Engineer: The target is a SirA-like family protein from Photobacterium leiognathi: MEILSLDLTTQRCPLALLLAKRACAKLLSEQQLELRISDSGARSDIPRYLLNHGYIIDTVVNDNTQLVMLVKKGHASTC

The starting antibody Fv, numbered sequentially along each chain, is: VH: QVQLVQSGAEVKKPGASVKVSCKASGYNFTISELNWVRQAPGQGLEWMGWIFADGTMTNYAQKVQGRVTMTADTSTSTAYMDLRSLRSDDTAVYYCARYVSLDPDSYEYVWGQGTTVTVSS VL: DIVMTQTPLSLSVTPGQPASISCKSSQSLEDDPGDYLLYWYLQKPGQPPQLLIYKASNRASGVPDRFSGSGSGTDFTLKISRVEAEDVGIYYCMQDKGAPSTFGQGTKVEIK

This is the structural model for those sequences.
């Protein structure tokens, strides 16, 4: 389906988390978001936030320089 | 001082296109989001779409999907909304808006002054 | 879409008296515990909307303390402790938890 992209590799928490929250909240059910993250705090906080809020994450890259994830909305039944 | 300054009023015929500009100043344009909202005469506010200011992500309201394109030029800190195939019910004041600050160093909530678009035959 | 319902749709107030506006959402607006993505705007005649309250209860910069917001979950209230002539206009609640962002129908406040 449509894959949107957000590069957060120049951002640190708390801004990185805020931007990720906003972008994911704007996803439609037929879209995925590719998130790129470098900050060590953000790499911990963002996946935790997304999983706790019912998003589905697929990790594409996880190395010592960055984390790249594909994110999509979960089904509404998780509320 | 945070500002969003929009282009001037437009009068168009049905079937034409309009491109409204929104020039931002006083904050980091590239890490902000912008919303486009319109208001028909005597009506409430209607969300049209959203753009992350670096242009990488957009979402459009279902009612205008396929007729609208939202873009941004980070070198001039200017966002654009291009609405095509205009109809008389597109007559409205169009606003660009920064609803909530996403930048921890900037807590500015600002709407542009509005651009009146009139579509009449 | 998250439906936002305001009541009343019109309110006529004697100067100096309190006013209260209700906004109900079709879904919880809670993002994190205690964080509600609910916003109140005032649109004065001929002007763009101006932010009054962000995240349900926080006054925006420059907003007088006679304005207050409260509520949680799906039920929110804007209160004006003493209505002044400059407070006339249309008040909107708005949610920004998801796409599309949606507004209430508006509440027209006028002085009688």
């Amino acid at each position: 389906m449509e894959i949107l992209s957000l590069d957060l590799t120049t951002q640190r928490c708390p801004l990185a988390l805020l931007l990720a929250k906003r972008a994911c909240a704007k996803l439609l059910s037929e879209q995925q978001l590719e998130l790129r993250i470098s900050d060590s705090g953000a790499r911990s906080d963002i996946p935790r936030y997304l999983l706790n809020h019912g998003y589905i994450i697929d990790t594409v890259v996880n190395d010592n320089t960055q984390l790249v994830m594909l994110v999509k909305k979960g089904h509404a039944s998780t509320c | 001082q945070v500002q969003l300054v929009q282009s001037g009023a437009e009068v168009k015929k049905p079937g034409a296109s309009v491109k409204v500009s929104c020039k931002a100043s006083g904050y980091n344009f590239t890490i902000s989001e912008l919303n486009w909202v319109r208001q028909a005469p005597g009506q409430g506010l209607e969300w049209m779409g959203w753009i992350f200011a670096d242009g990488t992500m957009t979402n459009y309201a279902q009612k205008v999907q396929g007729r609208v394109t939202m873009t941004a030029d980070t070198s001039t800190s200017t966002a654009y909304m291009d609405l095509r195939s205009l109809r008389s019910d597109d007559t409205a004041v169009y606003y660009c808006a920064r609803y909530v600050s996403l930048d921890p160093d900037s807590y500015e909530y600002v709407w542009g002054q509005g651009t009146t678009v009139t579509v009449s035959s | 879409d998250i439906v936002m319902t305001q009541t009343p749709l019109s309110l006529s107030v004697t100067p100096g008296q309190p006013a209260s506006i209700s906004c109900k959402s079709s879904q919880s607006l809670e993002d994190d515990p205690g964080d509600y993505l609910l916003y109140w705007y005032l649109q004065k005649p001929g002007q763009p909307p101006q932010l009054l309250i962000y995240k349900a209860s926080n006054r925006a910069s420059g907003v007088p303390d006679r304005f207050s917001g409260s509520g949680s979950g799906t039920d929110f209230t804007l209160k004006i402790s003493r209505v002044e002539a400059e407070d006339v206009g249309i008040y909107y609640c708005m949610q920004d938890k998801g796409a599309p962002s949606t507004f209430g129908q508006g509440t027209k406040v006028e002085i009688k």

Analyst: Every structure and binding effect here is computed rather than measured.

Engineer: If we change VL proline 100 to tyrosine, do we lose affinity?

Analyst: No, we gain predicted affinity, and this variant becomes the template. Proline has no stable contact, while tyrosine grazes target Leu28. VL Gly98 also gains a backbone hydrogen bond to target Lys26, so removing the rigid proline may let CDR-L3 settle more favorably.

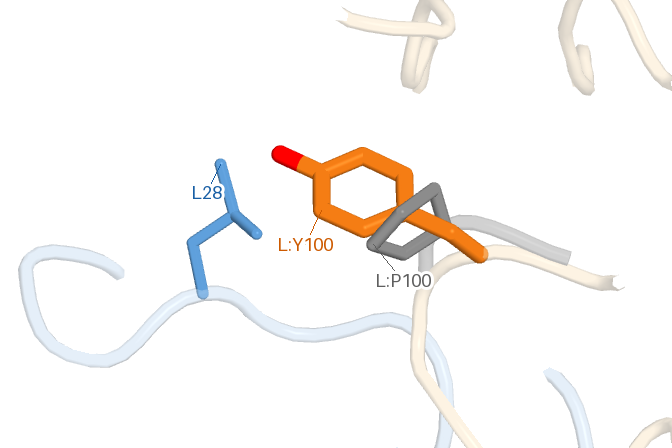
VL proline 100 to tyrosine beside target Leu28, with the old side chain gray, the new orange and the target blue. The close-ups each come from a single predicted structure, whose polar contacts are dashed; the text goes by what most predictions agree on, which may be fewer bonds.

Engineer: Is changing VH aspartate 54 to glycine, VH aspartate 103 to proline, VL proline 33 to aspartate and VL serine 101 to tyrosine likely to hurt the interaction?

Analyst: No, it is predicted to help, and all four enter the template. The pose shifts. VL position 33, previously idle, now forms a salt bridge with target Lys21, rests against Tyr49 and hydrogen-bonds to His53. VL Tyr101 hydrogen-bonds to target Arg22 and lies against Lys26, which serine only brushes. VH Gly54 gains a backbone pairing with target Asp7, while VH position 103 stays unengaged. VL Asp96 trades its salt bridge with target Lys26 for a backbone hydrogen bond. No substitution can take sole credit.

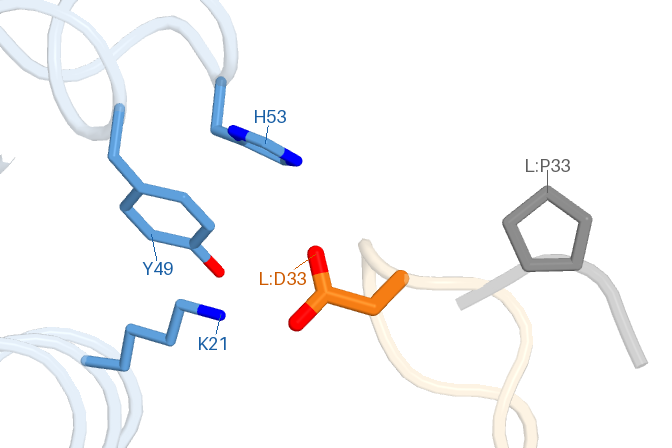
VL proline 33 to aspartate near target Lys21, Tyr49 and His53, with the old binder overlaid on the new pose.

Engineer: Would VH isoleucine 31 to threonine, VH glutamate 33 to glutamine, VL aspartate 32 to threonine and VL tyrosine 100 to tryptophan compromise the binder's hold?

Analyst: Yes, the predicted hold weakens sharply, and no reliable pose emerges. In the template, VH Ile31 contacts target Gln11, VL Asp32 contacts target His53, and VH Glu33 pairs with target Arg22. Neutralizing that salt bridge is a plausible cause.

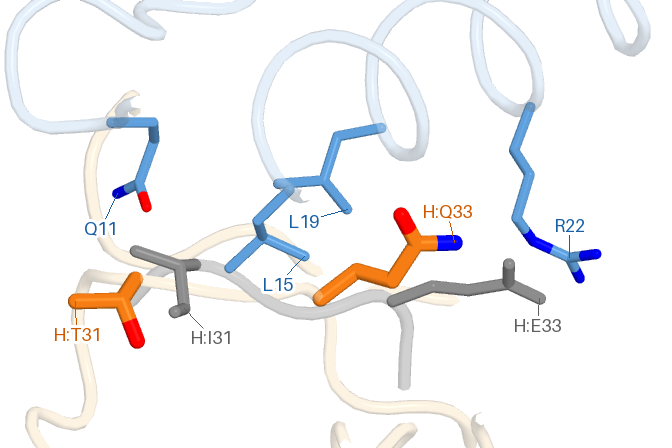
VH isoleucine 31 to threonine and glutamate 33 to glutamine, overlaid on the earlier pose near target Gln11 and Arg22.

Engineer: Is VL aspartate 96 to proline tolerated without loss of affinity?

Analyst: No, much of the predicted affinity is lost, and the pose is uncertain. The aspartate makes a salt bridge with target Arg22 and a backbone hydrogen bond to Lys26. Proline removes the charge and constrains the backbone, and either could matter.

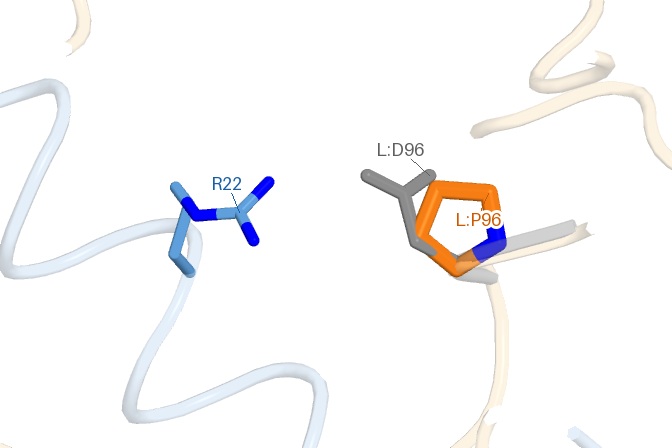
VL aspartate 96 to proline beside target Arg22.

Engineer: How do VH tyrosine 107 to isoleucine, VL tyrosine 39 to valine, VL alanine 99 to leucine and VL tyrosine 100 to leucine affect recognition?

Analyst: Predicted recognition suffers greatly. VH position 107 moves from target Leu18 to Leu15, VL position 39 loses a faint touch on target Arg22, and VL Leu99 gains packing against target Lys26. Elsewhere, CDR-H2 loses hydrogen bonds to target Ser5 and Asp7 and contact with Leu33, suggesting an indirect cost.

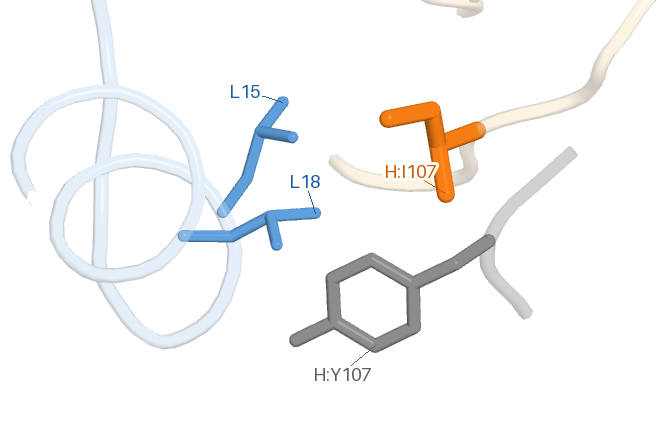
VH tyrosine 107 to isoleucine near target Leu15 and Leu18, with the old binder overlaid on the new pose.

Engineer: VH phenylalanine 52 to valine, VH serine 101 to arginine, VH tyrosine 109 to phenylalanine and VL aspartate 33 to asparagine would impair recognition. True?

Analyst: True, modelled recognition is severely impaired, with no dependable pose. The variant removes the VH Phe52 ring that covers target Leu6, Arg22, Ala23 and Lys26. It also removes the VH Tyr109 hydroxyl facing target Arg22 and the VL Asp33 charge paired with target Lys21. Any of these could contribute.

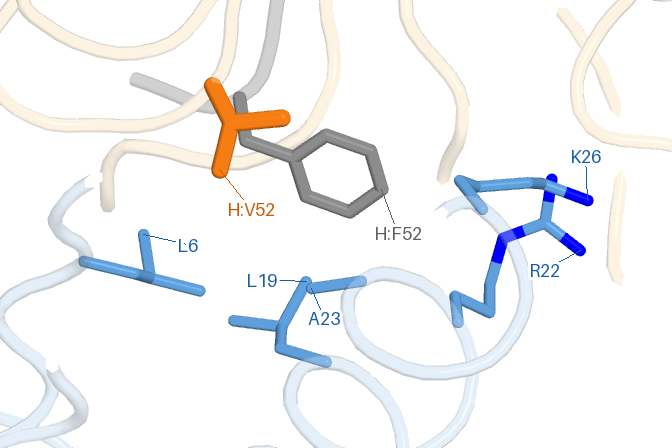
VH phenylalanine 52 to valine, overlaid on the earlier pose near target Leu6, Arg22, Ala23 and Lys26.

Engineer: If we change VH isoleucine 31 to glutamine, VH tyrosine 99 to tryptophan, VH tyrosine 109 to valine and VL tyrosine 39 to serine, do we lose affinity?

Analyst: Yes, predicted affinity falls. VH Gln31 adds a hydrogen bond to target Gln11, but VH Val109 loses one to target Arg22. VH Trp99 only skims that arginine, whereas tyrosine lies against both it and target Leu18. Thinner coverage of this helix probably outweighs the gain.

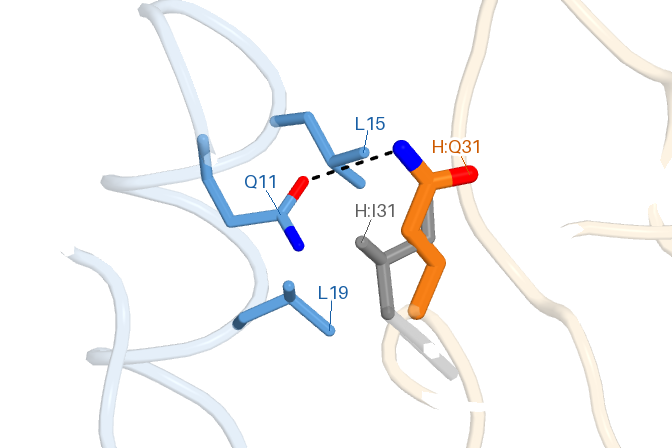
VH isoleucine 31 to glutamine near target Gln11, Leu15 and Leu19.

Engineer: Are VL aspartate 96 to tyrosine and VL glycine 98 to alanine likely to hurt the interaction?

Analyst: Yes, they are predicted to hurt it badly, leaving the pose unresolved. Tyrosine cannot replace the aspartate's charge opposite target Arg22. Alanine may also crowd the loop where glycine brushes target Lys26.

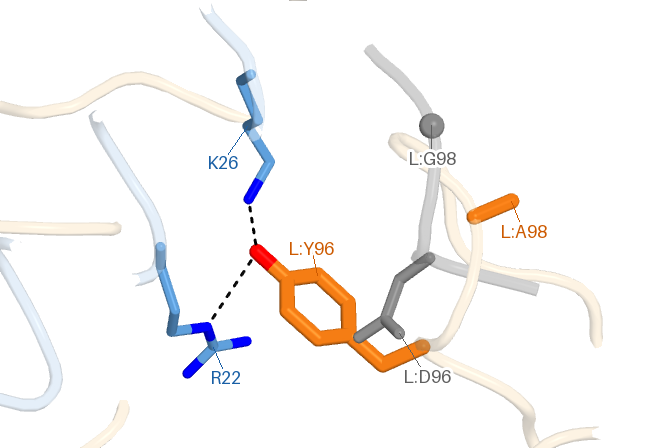
VL aspartate 96 to tyrosine and glycine 98 to alanine near target Arg22 and Lys26.

Engineer: Would VH tryptophan 50 to tyrosine, VH alanine 53 to valine, VH threonine 56 to glutamine and VL alanine 99 to methionine compromise the hold?

Analyst: Yes, the expected hold is far weaker, without a trustworthy pose. In the template, VH Trp50 rests on target Lys26, and VH Thr56 hydrogen-bonds to target Ser5 through both backbone and side chain. The longer glutamine may fit that strand poorly, though its effect is not isolated.

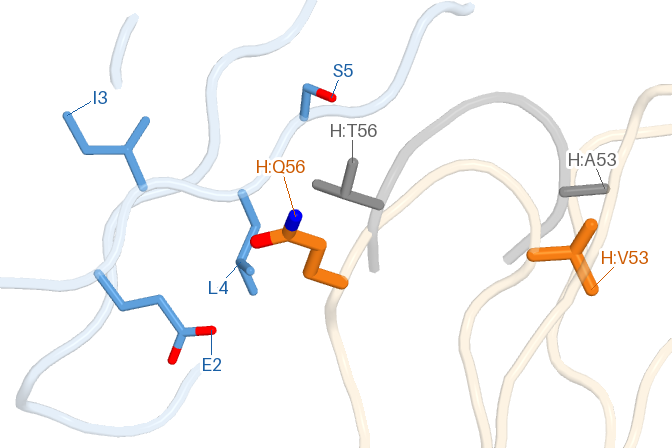
VH threonine 56 to glutamine and alanine 53 to valine near target Leu4 and Ser5.

Engineer: Are VH tyrosine 99 to glutamine, VH tyrosine 107 to leucine, VL aspartate 33 to phenylalanine and VL aspartate 96 to glutamine tolerated?

Analyst: No, computed affinity drops steeply, and the binder cannot be placed reliably. Both template tyrosines contact target Leu18, while the aspartates pair with target Lys21 and Arg22. Losing aromatic packing and complementary charge together could explain it.

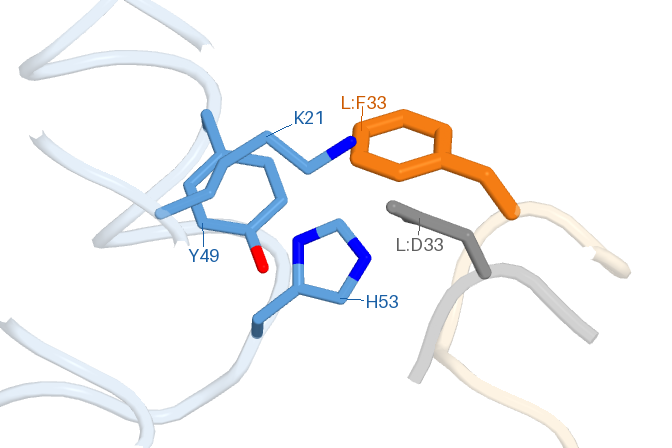
VL aspartate 33 to phenylalanine near target Lys21, Tyr49 and His53.

Engineer: What do VH leucine 102 to tyrosine, VH proline 104 to asparagine, VL aspartate 32 to serine and VL leucine 37 to glutamate do to recognition?

Analyst: Predicted recognition improves, making this the template. From previously idle positions, VH Tyr102 grazes target Leu18 and VL Glu37 grazes target Arg22. VL Ser32 touches target His53 more lightly than aspartate, and VH position 104 remains unengaged. VL Ala99 gains packing against target Leu28, while VH Tyr99 leaves target Leu18. Extra negative charge near the arginine may help, but these contacts do not clearly explain the gain.

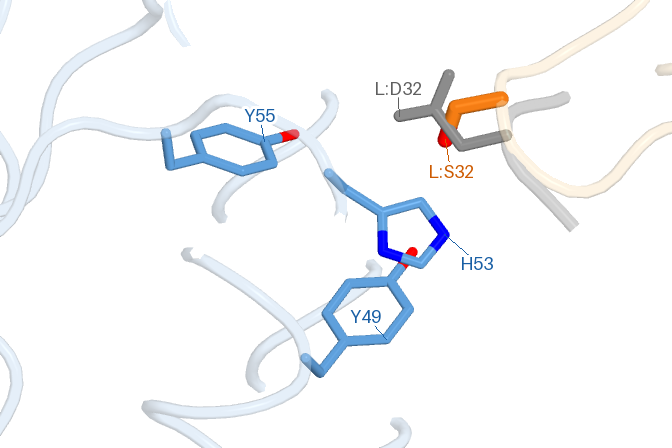
VL aspartate 32 to serine near target Tyr49, His53 and Tyr55.

Engineer: VH phenylalanine 52 to valine and VH glycine 54 to arginine would impair recognition. True?

Analyst: True, predicted recognition is far poorer, and the pose is doubtful. Valine is probably too small to span target Leu6 and the neighboring helix as phenylalanine does. Arginine might also disturb the backbone pairing that glycine makes with target Asp7.

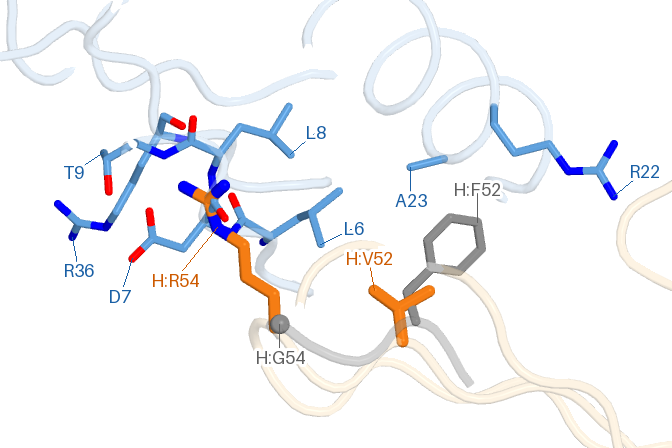
VH phenylalanine 52 to valine and glycine 54 to arginine, overlaid on the earlier pose near target Leu6, Asp7 and Arg22.

Engineer: If we change VL aspartate 96 to tryptophan and VL glycine 98 to leucine, do we lose affinity?

Analyst: Yes, modelled affinity falls heavily, with no convincing pose. Both template residues hydrogen-bond to target Lys26 through their backbones. Added bulk may disrupt that arrangement, and target Arg22 again loses an acidic partner.

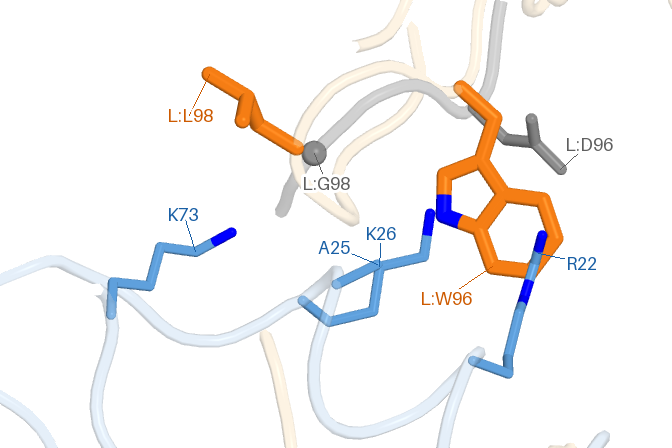
VL aspartate 96 to tryptophan and glycine 98 to leucine, overlaid on the earlier pose near target Arg22 and Lys26.

Engineer: Are VH serine 101 to glutamate and VH tyrosine 107 to valine likely to hurt the interaction?

Analyst: No, they are predicted to help, and both join the template. Glutamate touches target Leu18 more lightly than serine, and neither residue at VH position 107 makes a lasting contact here. The contacts leave the improvement unexplained, although another acid may suit this basic helix.

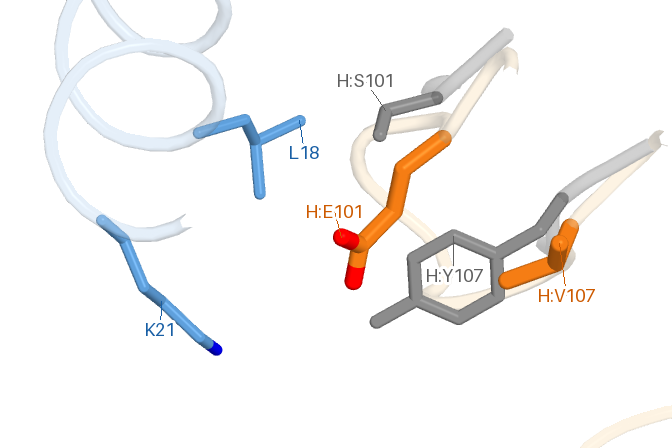
VH serine 101 to glutamate and tyrosine 107 to valine near target Leu18 and Lys21.

Engineer: Would VH isoleucine 31 to valine, VH glycine 54 to glutamine, VL glycine 98 to glutamine and VL tyrosine 101 to isoleucine compromise the hold?

Analyst: Yes, the predicted hold loosens greatly. VH Val31 loses target Gln11 and Leu19, and VL Ile101 loses the hydrogen bond to target Arg22. VL positions 96 and 98 lose their backbone bonds to target Lys26, although VL Asp96 regains a salt bridge there. VH Gln54 keeps the pairing with target Asp7, so the damage may lie elsewhere.

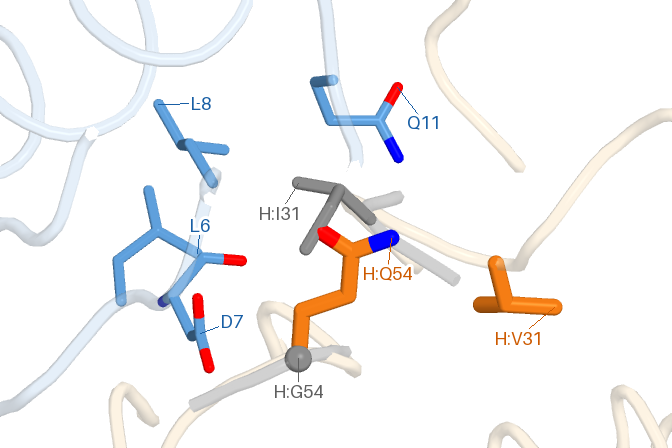
VH isoleucine 31 to valine and glycine 54 to glutamine near target Asp7 and Gln11, with the old binder overlaid on the new pose.

Engineer: Are VH glutamate 33 to tyrosine, VH proline 103 to isoleucine, VL aspartate 33 to isoleucine and VL tyrosine 101 to aspartate tolerated?

Analyst: No, the predicted loss is large, and no pose is credible. The acids paired with target Arg22 and Lys21 disappear, as do the proline against target Pro14 and Leu18 and the tyrosine spanning target Arg22 and Lys26. The new aspartate apparently cannot compensate.

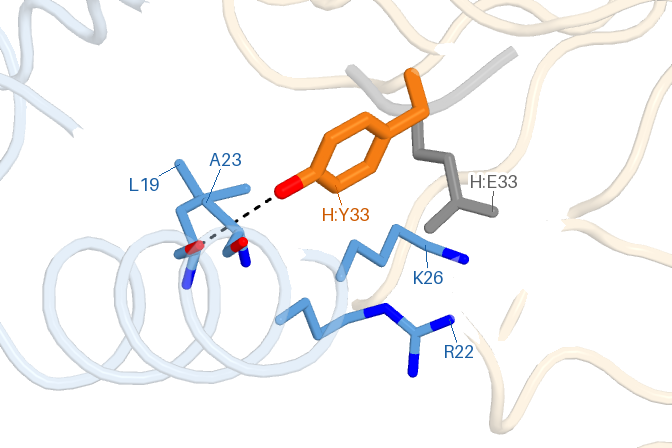
VH glutamate 33 to tyrosine near target Leu19, Arg22, Ala23 and Lys26.

Engineer: Which design is best overall?

Analyst: The template that includes VH Glu101 and Val107, predicted to bind far better than the start: VH: QVQLVQSGAEVKKPGASVKVSCKASGYNFTISELNWVRQAPGQGLEWMGWIFAGGTMTNYAQKVQGRVTMTADTSTSTAYMDLRSLRSDDTAVYYCARYVEYPNDSVEYVWGQGTTVTVSS VL: DIVMTQTPLSLSVTPGQPASISCKSSQSLEDSDGDYELYWYLQKPGQPPQLLIYKASNRASGVPDRFSGSGSGTDFTLKISRVEAEDVGIYYCMQDKGAYYTFGQGTKVEIK

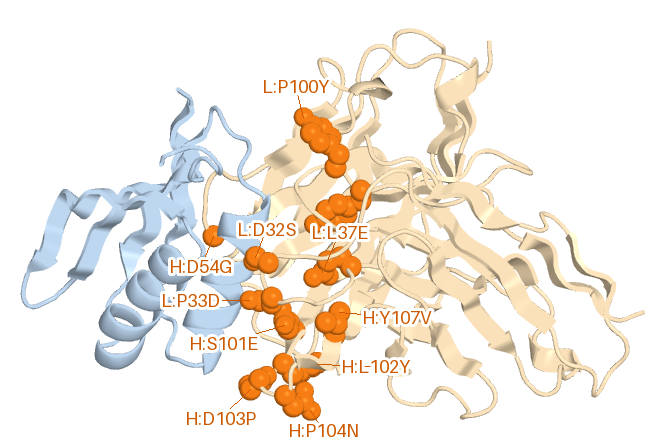
The final complex, with the target pale blue, the binder pale orange and side chains differing from the start as orange spheres.

Engineer: What does this target want from a binder?

Analyst: The predictions favor acids and aromatics around its basic helix. Target Arg22 takes salt bridges from VH Glu33 and VL Asp96, hydrogen bonds from VH Tyr109 and VL Tyr101, and packing from VH Tyr99. Target Lys21 pairs with VL Asp33. Target Lys26 lies against VH Trp50, VH Phe52 and VL Tyr101 and bonds to the CDR-L3 backbone.

They also favor VH Gly54 and Thr56 hydrogen-bonding along the target strand at Asp7 and Ser5, with nonpolar packing from VH Ile31, Met57 and Pro103. They disfavor neutralizing the paired acids, shrinking the rings around target Arg22 and Lys26, or adding bulk at VL positions 96 and 98. Among these warnings, only the one against replacing VL Asp96 has support from a lone substitution; the rest are inferred from combinations.